Editing a nanobody against a sulfurtransferase

The target is a sulfurtransferase from Pseudomonadota.

Target sequence: MTGHFAGDVSPQQAWQRLSDTPDAVLLDVRTKAEWVFVGGPDLGGLGRTVVQIEWQTFPGLARNPAFVEDVRARGVATSRPVYVICRSGVRSRAAAEALAEVGYTTHNVADGFEGQLDAAGHRGVGGWRAAGLPWKQT

Starting nanobody, numbered sequentially along the chain: EVQLVESGGGLVQPGGSLRLSCAASGYAFRYYTIGWYRQAPGKGREFVAAIFAPRIISYADSVKGRFTISRDNSKNTVYLQMNSLRAEDTAVYYCAALDFDYPGERYWGQGTQVTVSS

A model of the two together, with the target as the first chain:
Amino acid sequence: MTGHFAGDVSPQQAWQRLSDTPDAVLLDVRTKAEWVFVGGPDLGGLGRTVVQIEWQTFPGLARNPAFVEDVRARGVATSRPVYVICRSGVRSRAAAEALAEVGYTTHNVADGFEGQLDAAGHRGVGGWRAAGLPWKQT
Amino acid sequence: EVQLVESGGGLVQPGGSLRLSCAASGYAFRYYTIGWYRQAPGKGREFVAAIFAPRIISYADSVKGRFTISRDNSKNTVYLQMNSLRAEDTAVYYCAALDFDYPGERYWGQGTQVTVSS
């Protein structure tokens, strides 16, 4: 099966597609540090969970050499559409392209969870959280 | 872009203590992981400790239990409390800011010398 990177989707589009497609996966590729401190998307209202696999690991931010294997080990079959999210869309685009090369159909969630930095150096204009989509912090 | 300035180095006897500070400038400080690295003469830089948040901390095995990293976002400063210092802790200590999105774009301070000698 040939993989395909299908490009960017907005957080709202990703939410709608996850809602409409039970097999679709939201894959959060941020560090464990970010999952713990910043929080992340919450699919509990859909009866589902976010798959969390680090693309790069805290503290040194080295690339996870087992990334693809870790995704497969979580039961993410190549037949499942994958929506990849990170902080601002940078890491998730790289991860989506890497998964596409090995047979996945992938989308990048534009602006990620927290959004890009604005001109004043703040996040929060774009992204999953700014879109008002369900999220949690523990 | 973040600029970092280390301070607090000096000469100390074995078993002594020092507290290093890493003062950051820049409005995005809270979004970086701040780490301490050290470089002894003739060696490469080695990881010492890193902090993203008060409970999101990592230490190198060689310093665990002796060094404590902490972060004060109101002062844009990270601290490294170094206790029970040993001769092998002698090095230039650098702080670094690491961006999760662009880990190859590390921002380094100029370093502060720590010398442990009797």

All structures, and all gains or losses in binding, are computed rather than measured.

The first candidate carries Ala53Ser in CDR2, and its predicted affinity sinks far below that of the starting design. Ala53 rests against target Phe37, on a helix, and with serine the nanobody cannot be placed reliably. A hydroxyl may be costly beside an aromatic ring that a plain methyl suits. Ala53 stays.

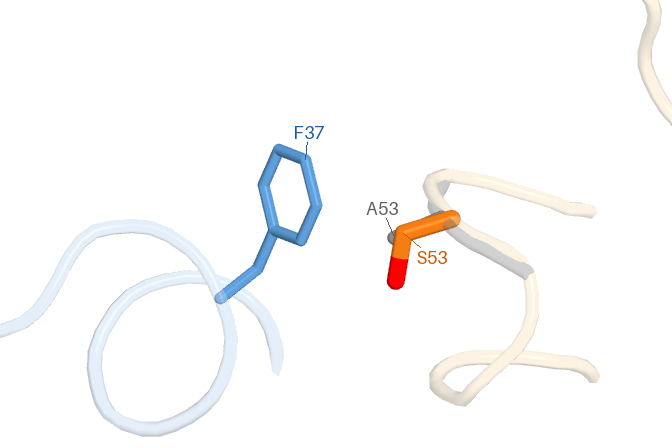
Ala53Ser is laid onto the starting pose beside target Phe37, with the old side chain gray, the new one orange and target residues blue. These views use one predicted model apiece and draw its polar contacts as dashes; some don't hold up in repeat predictions, and the text doesn't count them.

Introduced together, Ala28Thr in CDR1 and Ile56Val in CDR2 give a predicted affinity that is roughly conserved. Ala28 only grazes target Gly121, whereas Thr28 lies against target Leu117. The shorter Val56 keeps target Ala33 and Phe58 but no longer reaches Val36. A gain may offset a loss, or neither may matter much. Neither edit is kept.

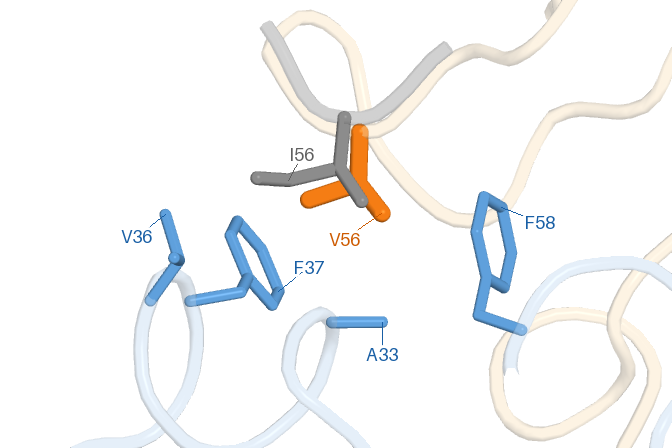
Ile56Val is shown with target Ala33, Val36, Phe37 and Phe58.

Modelled binding after Leu98Ile in CDR3 is worse than that of the best design so far. Leucine contacts Gly60 and Leu61 in a target loop, while isoleucine retains only Leu61. The two are the same size, so branching nearer the backbone probably fits this loop less well. Leu98 stays.

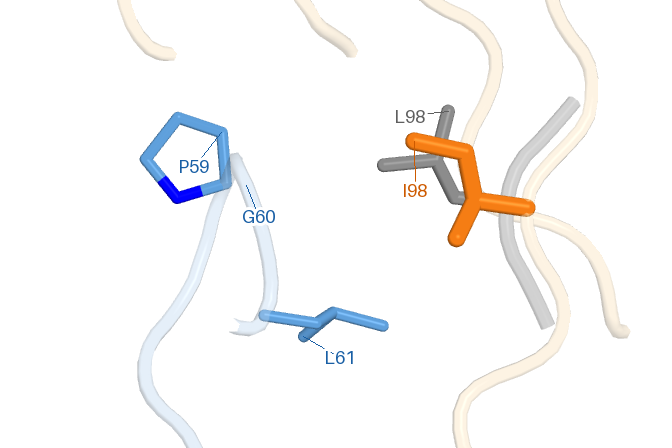
Leu98Ile is shown with target Pro59, Gly60 and Leu61.

The Ser58Met candidate's predicted affinity falls far below that of the best design so far. The binder's Ser58, in CDR2, sits against target Phe58 and Pro59, and methionine leaves no dependable model of the complex. Although these neighbors are nonpolar, there may be room beside them only for a small side chain. The edit is dropped.

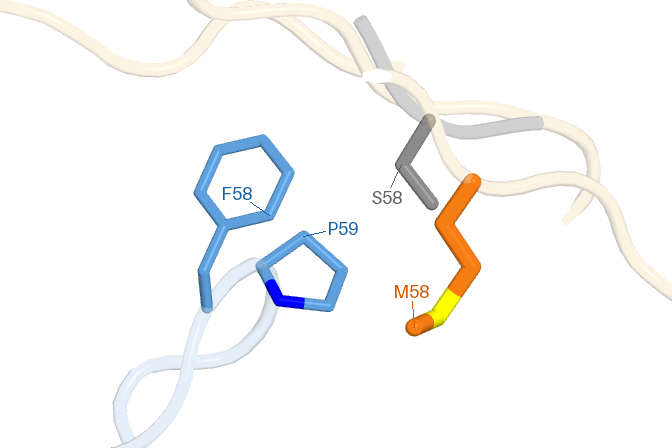
Ser58Met is shown with target Phe58 and Pro59.

Introduced into CDR2, Ala50Lys and Ile56Gln give a computed affinity that is severely compromised. Ala50 lies just within reach of target Phe58 and Pro59, and Ile56 covers target Ala33, Val36 and Phe58. The edited nanobody has no clear placement. A long charged side chain and a polar amide both seem ill suited to this hydrophobic patch, though their effects cannot be separated. Both are dropped.

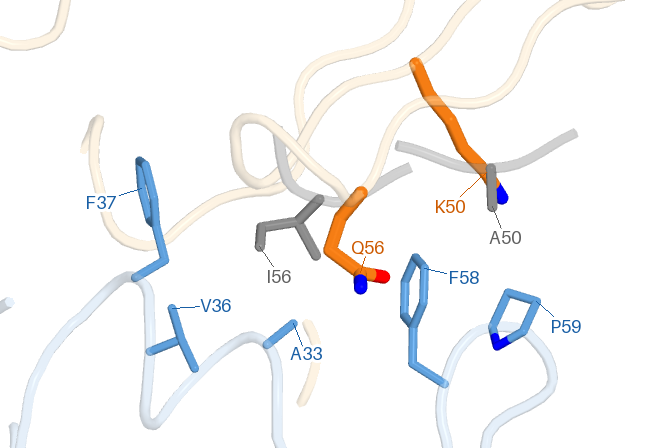
Ile56Gln and Ala50Lys are shown with target Ala33, Val36, Phe37, Phe58 and Pro59.

Predicted binding after Ser58Ile is far worse than that of the best design so far. Serine's fit against target Phe58 and Pro59 again gives way to an uncertain complex. Branched isoleucine fares like flexible methionine, which suggests that added bulk, or the loss of the hydroxyl, is the trouble. Ser58 stays.

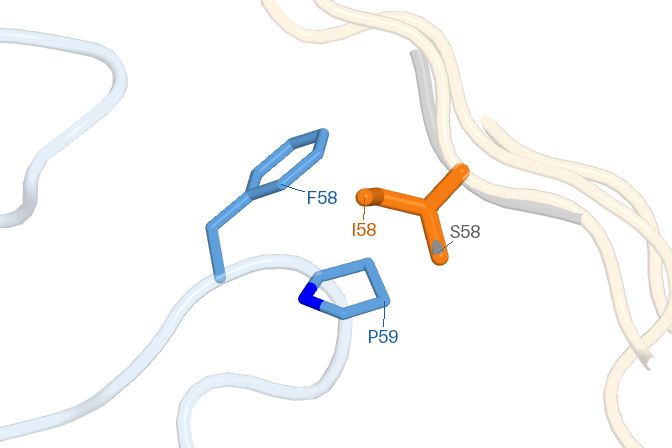
Ser58Ile is laid onto the earlier pose beside target Phe58 and Pro59.

With Phe100Asn and Asp101Leu in CDR3, the candidate's expected affinity drops far below that of the best design so far. Phe100 nestles among target Thr31, Glu34, Leu61 and Arg91, with a backbone hydrogen bond to Arg91. Asp101 forms salt bridges with target Arg87 and Arg91, hydrogen bonds to Ser88 and touches Val90. No trustworthy pose remains, plausibly because an aromatic anchor and a complementary charge disappear at once. Neither edit is kept.

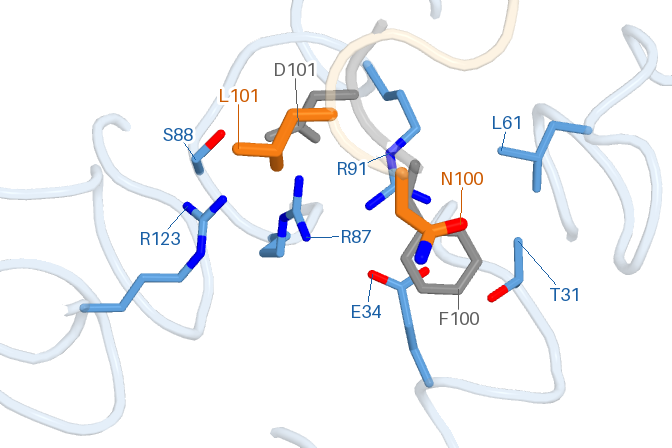
Phe100Asn and Asp101Leu are laid onto the earlier pose among target Thr31, Glu34, Leu61, Arg87, Ser88 and Arg91.

Made together, Phe52Pro in CDR2 and Phe100Met give a predicted affinity that is greatly reduced. Phe52 contacts target Ala33, Phe37, Val38 and Phe58, so this candidate gives up two well-surrounded rings, and its position on the target is unresolved. Proline may also distort CDR2, and methionine lacks the flat face of phenylalanine. Either could be responsible, and both are dropped.

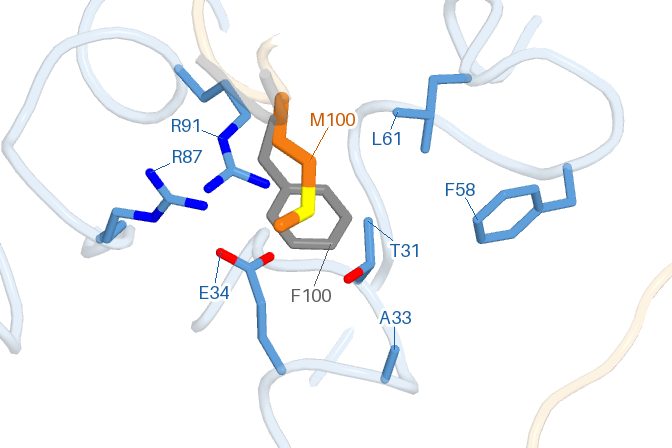
Phe100Met is shown with target Thr31, Glu34, Leu61, Arg87 and Arg91.

Computed binding after Phe52Tyr and Ile57Asn, both in CDR2, is better than that of the best design so far. Tyr52 keeps target Ala33, Phe37 and Phe58 and trades Val38 for Glu34. Binder position 57 only brushes target Phe58 before and after. Tyrosine may suit a hydrophobic patch with a polar edge, but the gain belongs to the pair, and both edits are carried forward.

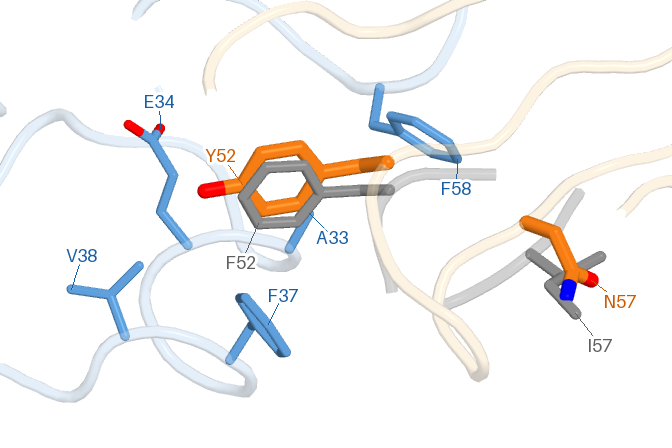
Phe52Tyr and Ile57Asn are shown with target Ala33, Glu34, Phe37, Val38 and Phe58.

The Thr33Ile candidate's predicted affinity rises above that of the best design so far. In CDR1, Thr33 meets only target Phe58, while Ile33 also reaches target Leu61. A slightly longer, wholly nonpolar side chain probably fills the space between these two loop residues better. The edit is carried forward.

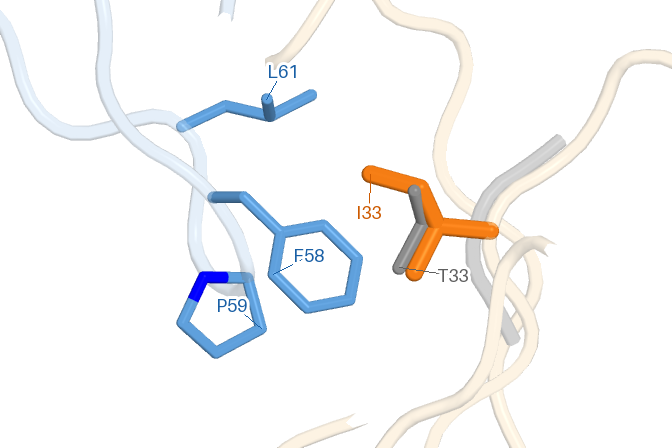
Thr33Ile is shown with target Phe58, Pro59 and Leu61.

Introduced into CDR1, Tyr31His gives a modelled affinity that is compromised. Tyr31 lies against target Leu117 and Arg123, makes a backbone hydrogen bond to Arg87 and bonds to the backbone of Arg123. His31 keeps Leu117 and a hydrogen bond to Arg123 but loses Arg87. Elsewhere, binder Tyr27 gains a hydrogen bond to the backbone of target Ala119, while binder Tyr52 leaves target Ala33 and Glu34. The smaller ring may shift how the nanobody sits. Tyr31 stays.

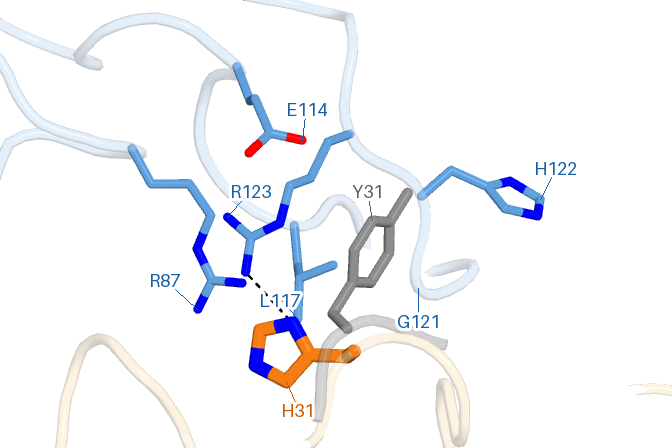
Tyr31His is shown with target Arg87, Glu114, Leu117 and Arg123.

Predicted binding after Ile33Met and Phe100Tyr is far worse than that of the best design so far. Binder Ile33 and Phe100 both lean on target Leu61, and the new complex is too uncertain to assign contacts. The enclosed site around Phe100 may lack room for a hydroxyl, or methionine may fit poorly against target Phe58 and Leu61. Both edits are dropped.

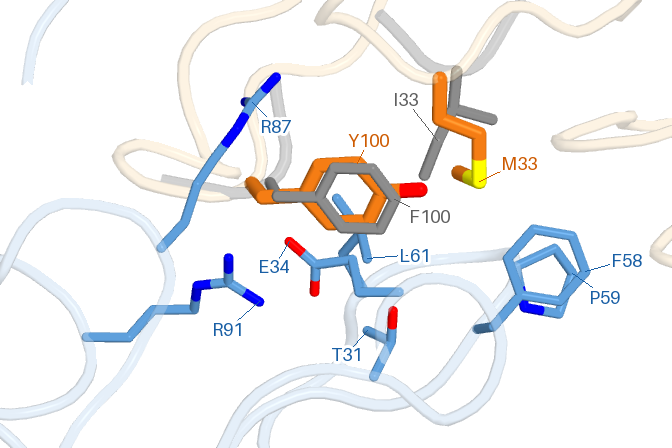
Phe100Tyr and Ile33Met are shown with target Thr31, Glu34, Phe58, Leu61 and Arg91.

The Tyr52Glu candidate's computed affinity sinks far below that of the best design so far. Glu52 keeps target Ala33 and Phe58 and adds a hydrogen bond to Thr31, but it loses Phe37 and brings its negative charge close to Glu34. Binder Ala50 gains target Phe58, while binder Tyr31, Ile56 and Leu98 lose contacts with the target's Arg123 backbone, Val36 and Leu61, respectively. Repulsion and lost aromatic packing likely outweigh the new bond. Tyr52 stays.

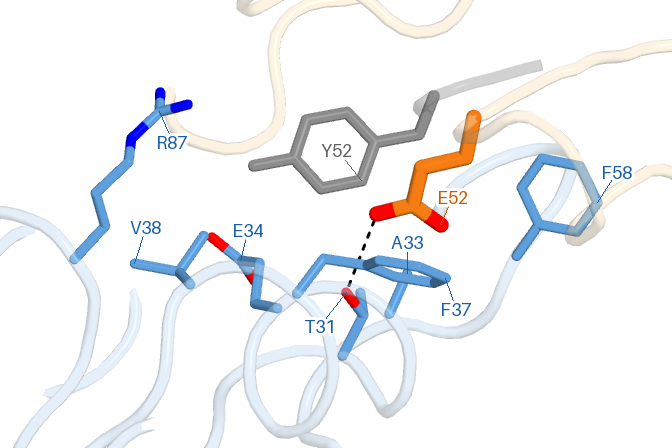
Tyr52Glu is shown with target Thr31, Ala33, Glu34, Phe37 and Phe58.

Introduced into CDR3, Pro103Tyr gives a predicted affinity that is weakened. Tyrosine keeps proline's contacts with target Gln56 and Leu61 and adds Ala62, and binder Asp101 gains a salt bridge with target Arg123. These contacts do not explain the decline, though proline's rigidity may help hold the loop in shape. Pro103 stays.

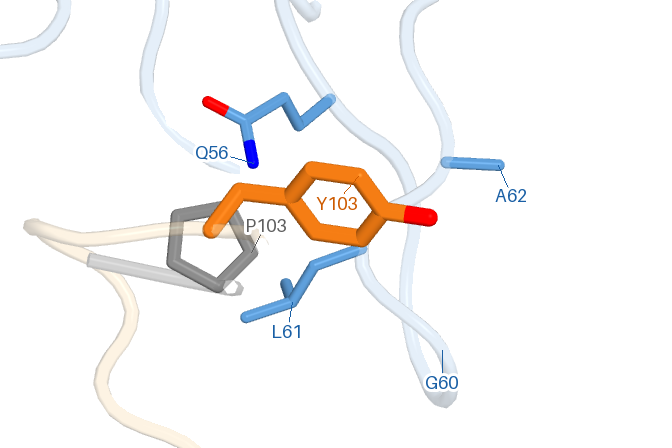
Pro103Tyr is shown with target Gln56, Gly60, Leu61 and Ala62.

Expected binding after Ile33Val and Ala53Ser is worse than that of the best design so far. Val33 holds target Phe58 but falls short of Leu61, as threonine does. Ser53 still touches target Phe37, so serine can be accommodated in this background. The shorter reach of valine, the polarity of serine or both may account for the loss, and neither edit is kept.

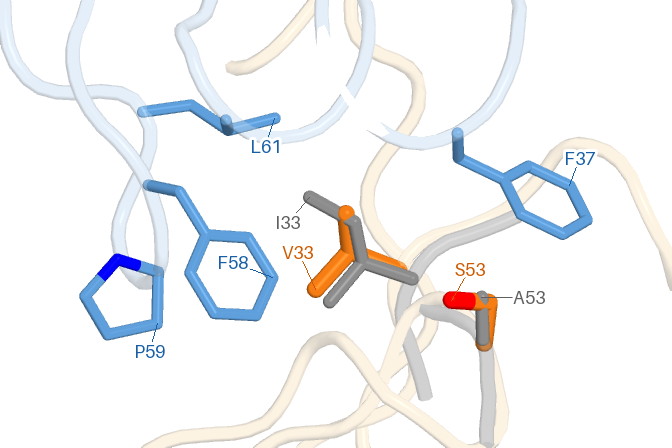
Ile33Val and Ala53Ser are shown with target Phe37, Phe58, Pro59 and Leu61.

With Tyr27Phe in CDR1 and Gly104Asp in CDR3, the candidate's predicted affinity climbs above that of the best design so far. Tyr27 touches target Gly121, whereas Phe27 makes no lasting contact, and binder position 104 makes none before or after. The contacts offer no explanation, so the effect may be indirect, through loop shape or overall charge. Both edits are carried forward.

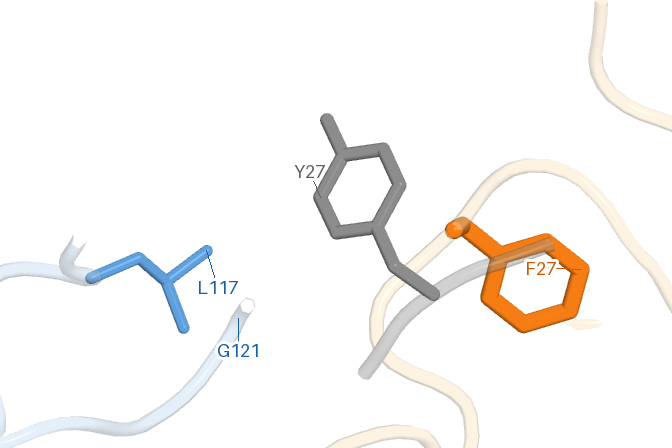
Tyr27Phe is shown with target Leu117 and Gly121.

The best design overall combines Tyr27Phe, Thr33Ile, Phe52Tyr, Ile57Asn and Gly104Asp. Its interface is modelled with confidence, and it is predicted to bind far better than the starting nanobody.

Final sequence: EVQLVESGGGLVQPGGSLRLSCAASGFAFRYYIIGWYRQAPGKGREFVAAIYAPRINSYADSVKGRFTISRDNSKNTVYLQMNSLRAEDTAVYYCAALDFDYPDERYWGQGTQVTVSS

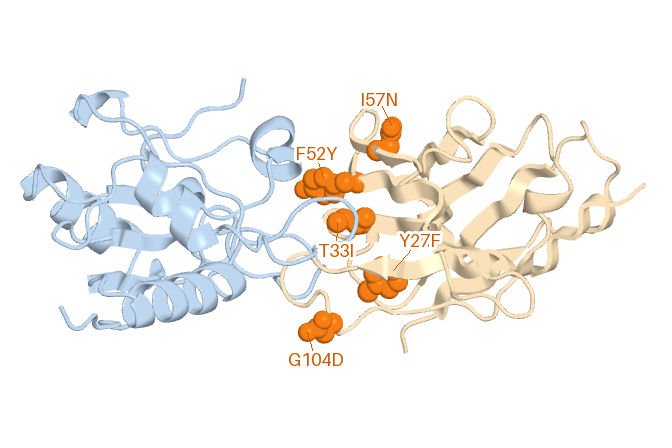
The final complex is shown with the target pale blue, the binder pale orange and the side chains that differ from the start as orange spheres.

The predictions favor a binder that closely covers the target's helix from Ala33 to Phe37 and its loop from Phe58 to Leu61. On the binder, that means an aromatic ring at 52, isoleucine at 33, leucine at 98 and an aliphatic residue at 56, with small residues kept at 50, 53 and 58. In CDR3 they favor Phe100 as an anchor, Asp99 and Asp101 facing the basic patch of target Arg87 and Arg91, and proline at 103. Binder Tyr31 extends the interface to target Leu117 and Arg123. Phe27, Asn57 and Asp104 make little or no contact, and they, like Tyr52, are supported as improvements only within their pairs.

The predictions disfavor bulk at binder position 58, a negative charge near target Glu34, serine at binder position 53 and histidine at 31. Every pair of edits that replaces Phe100 fares badly, as does the pair that puts polar side chains at 50 and 56. Extra contacts alone do not ensure better predicted binding, which seems to depend on matching the size, shape and charge of each side chain to its site.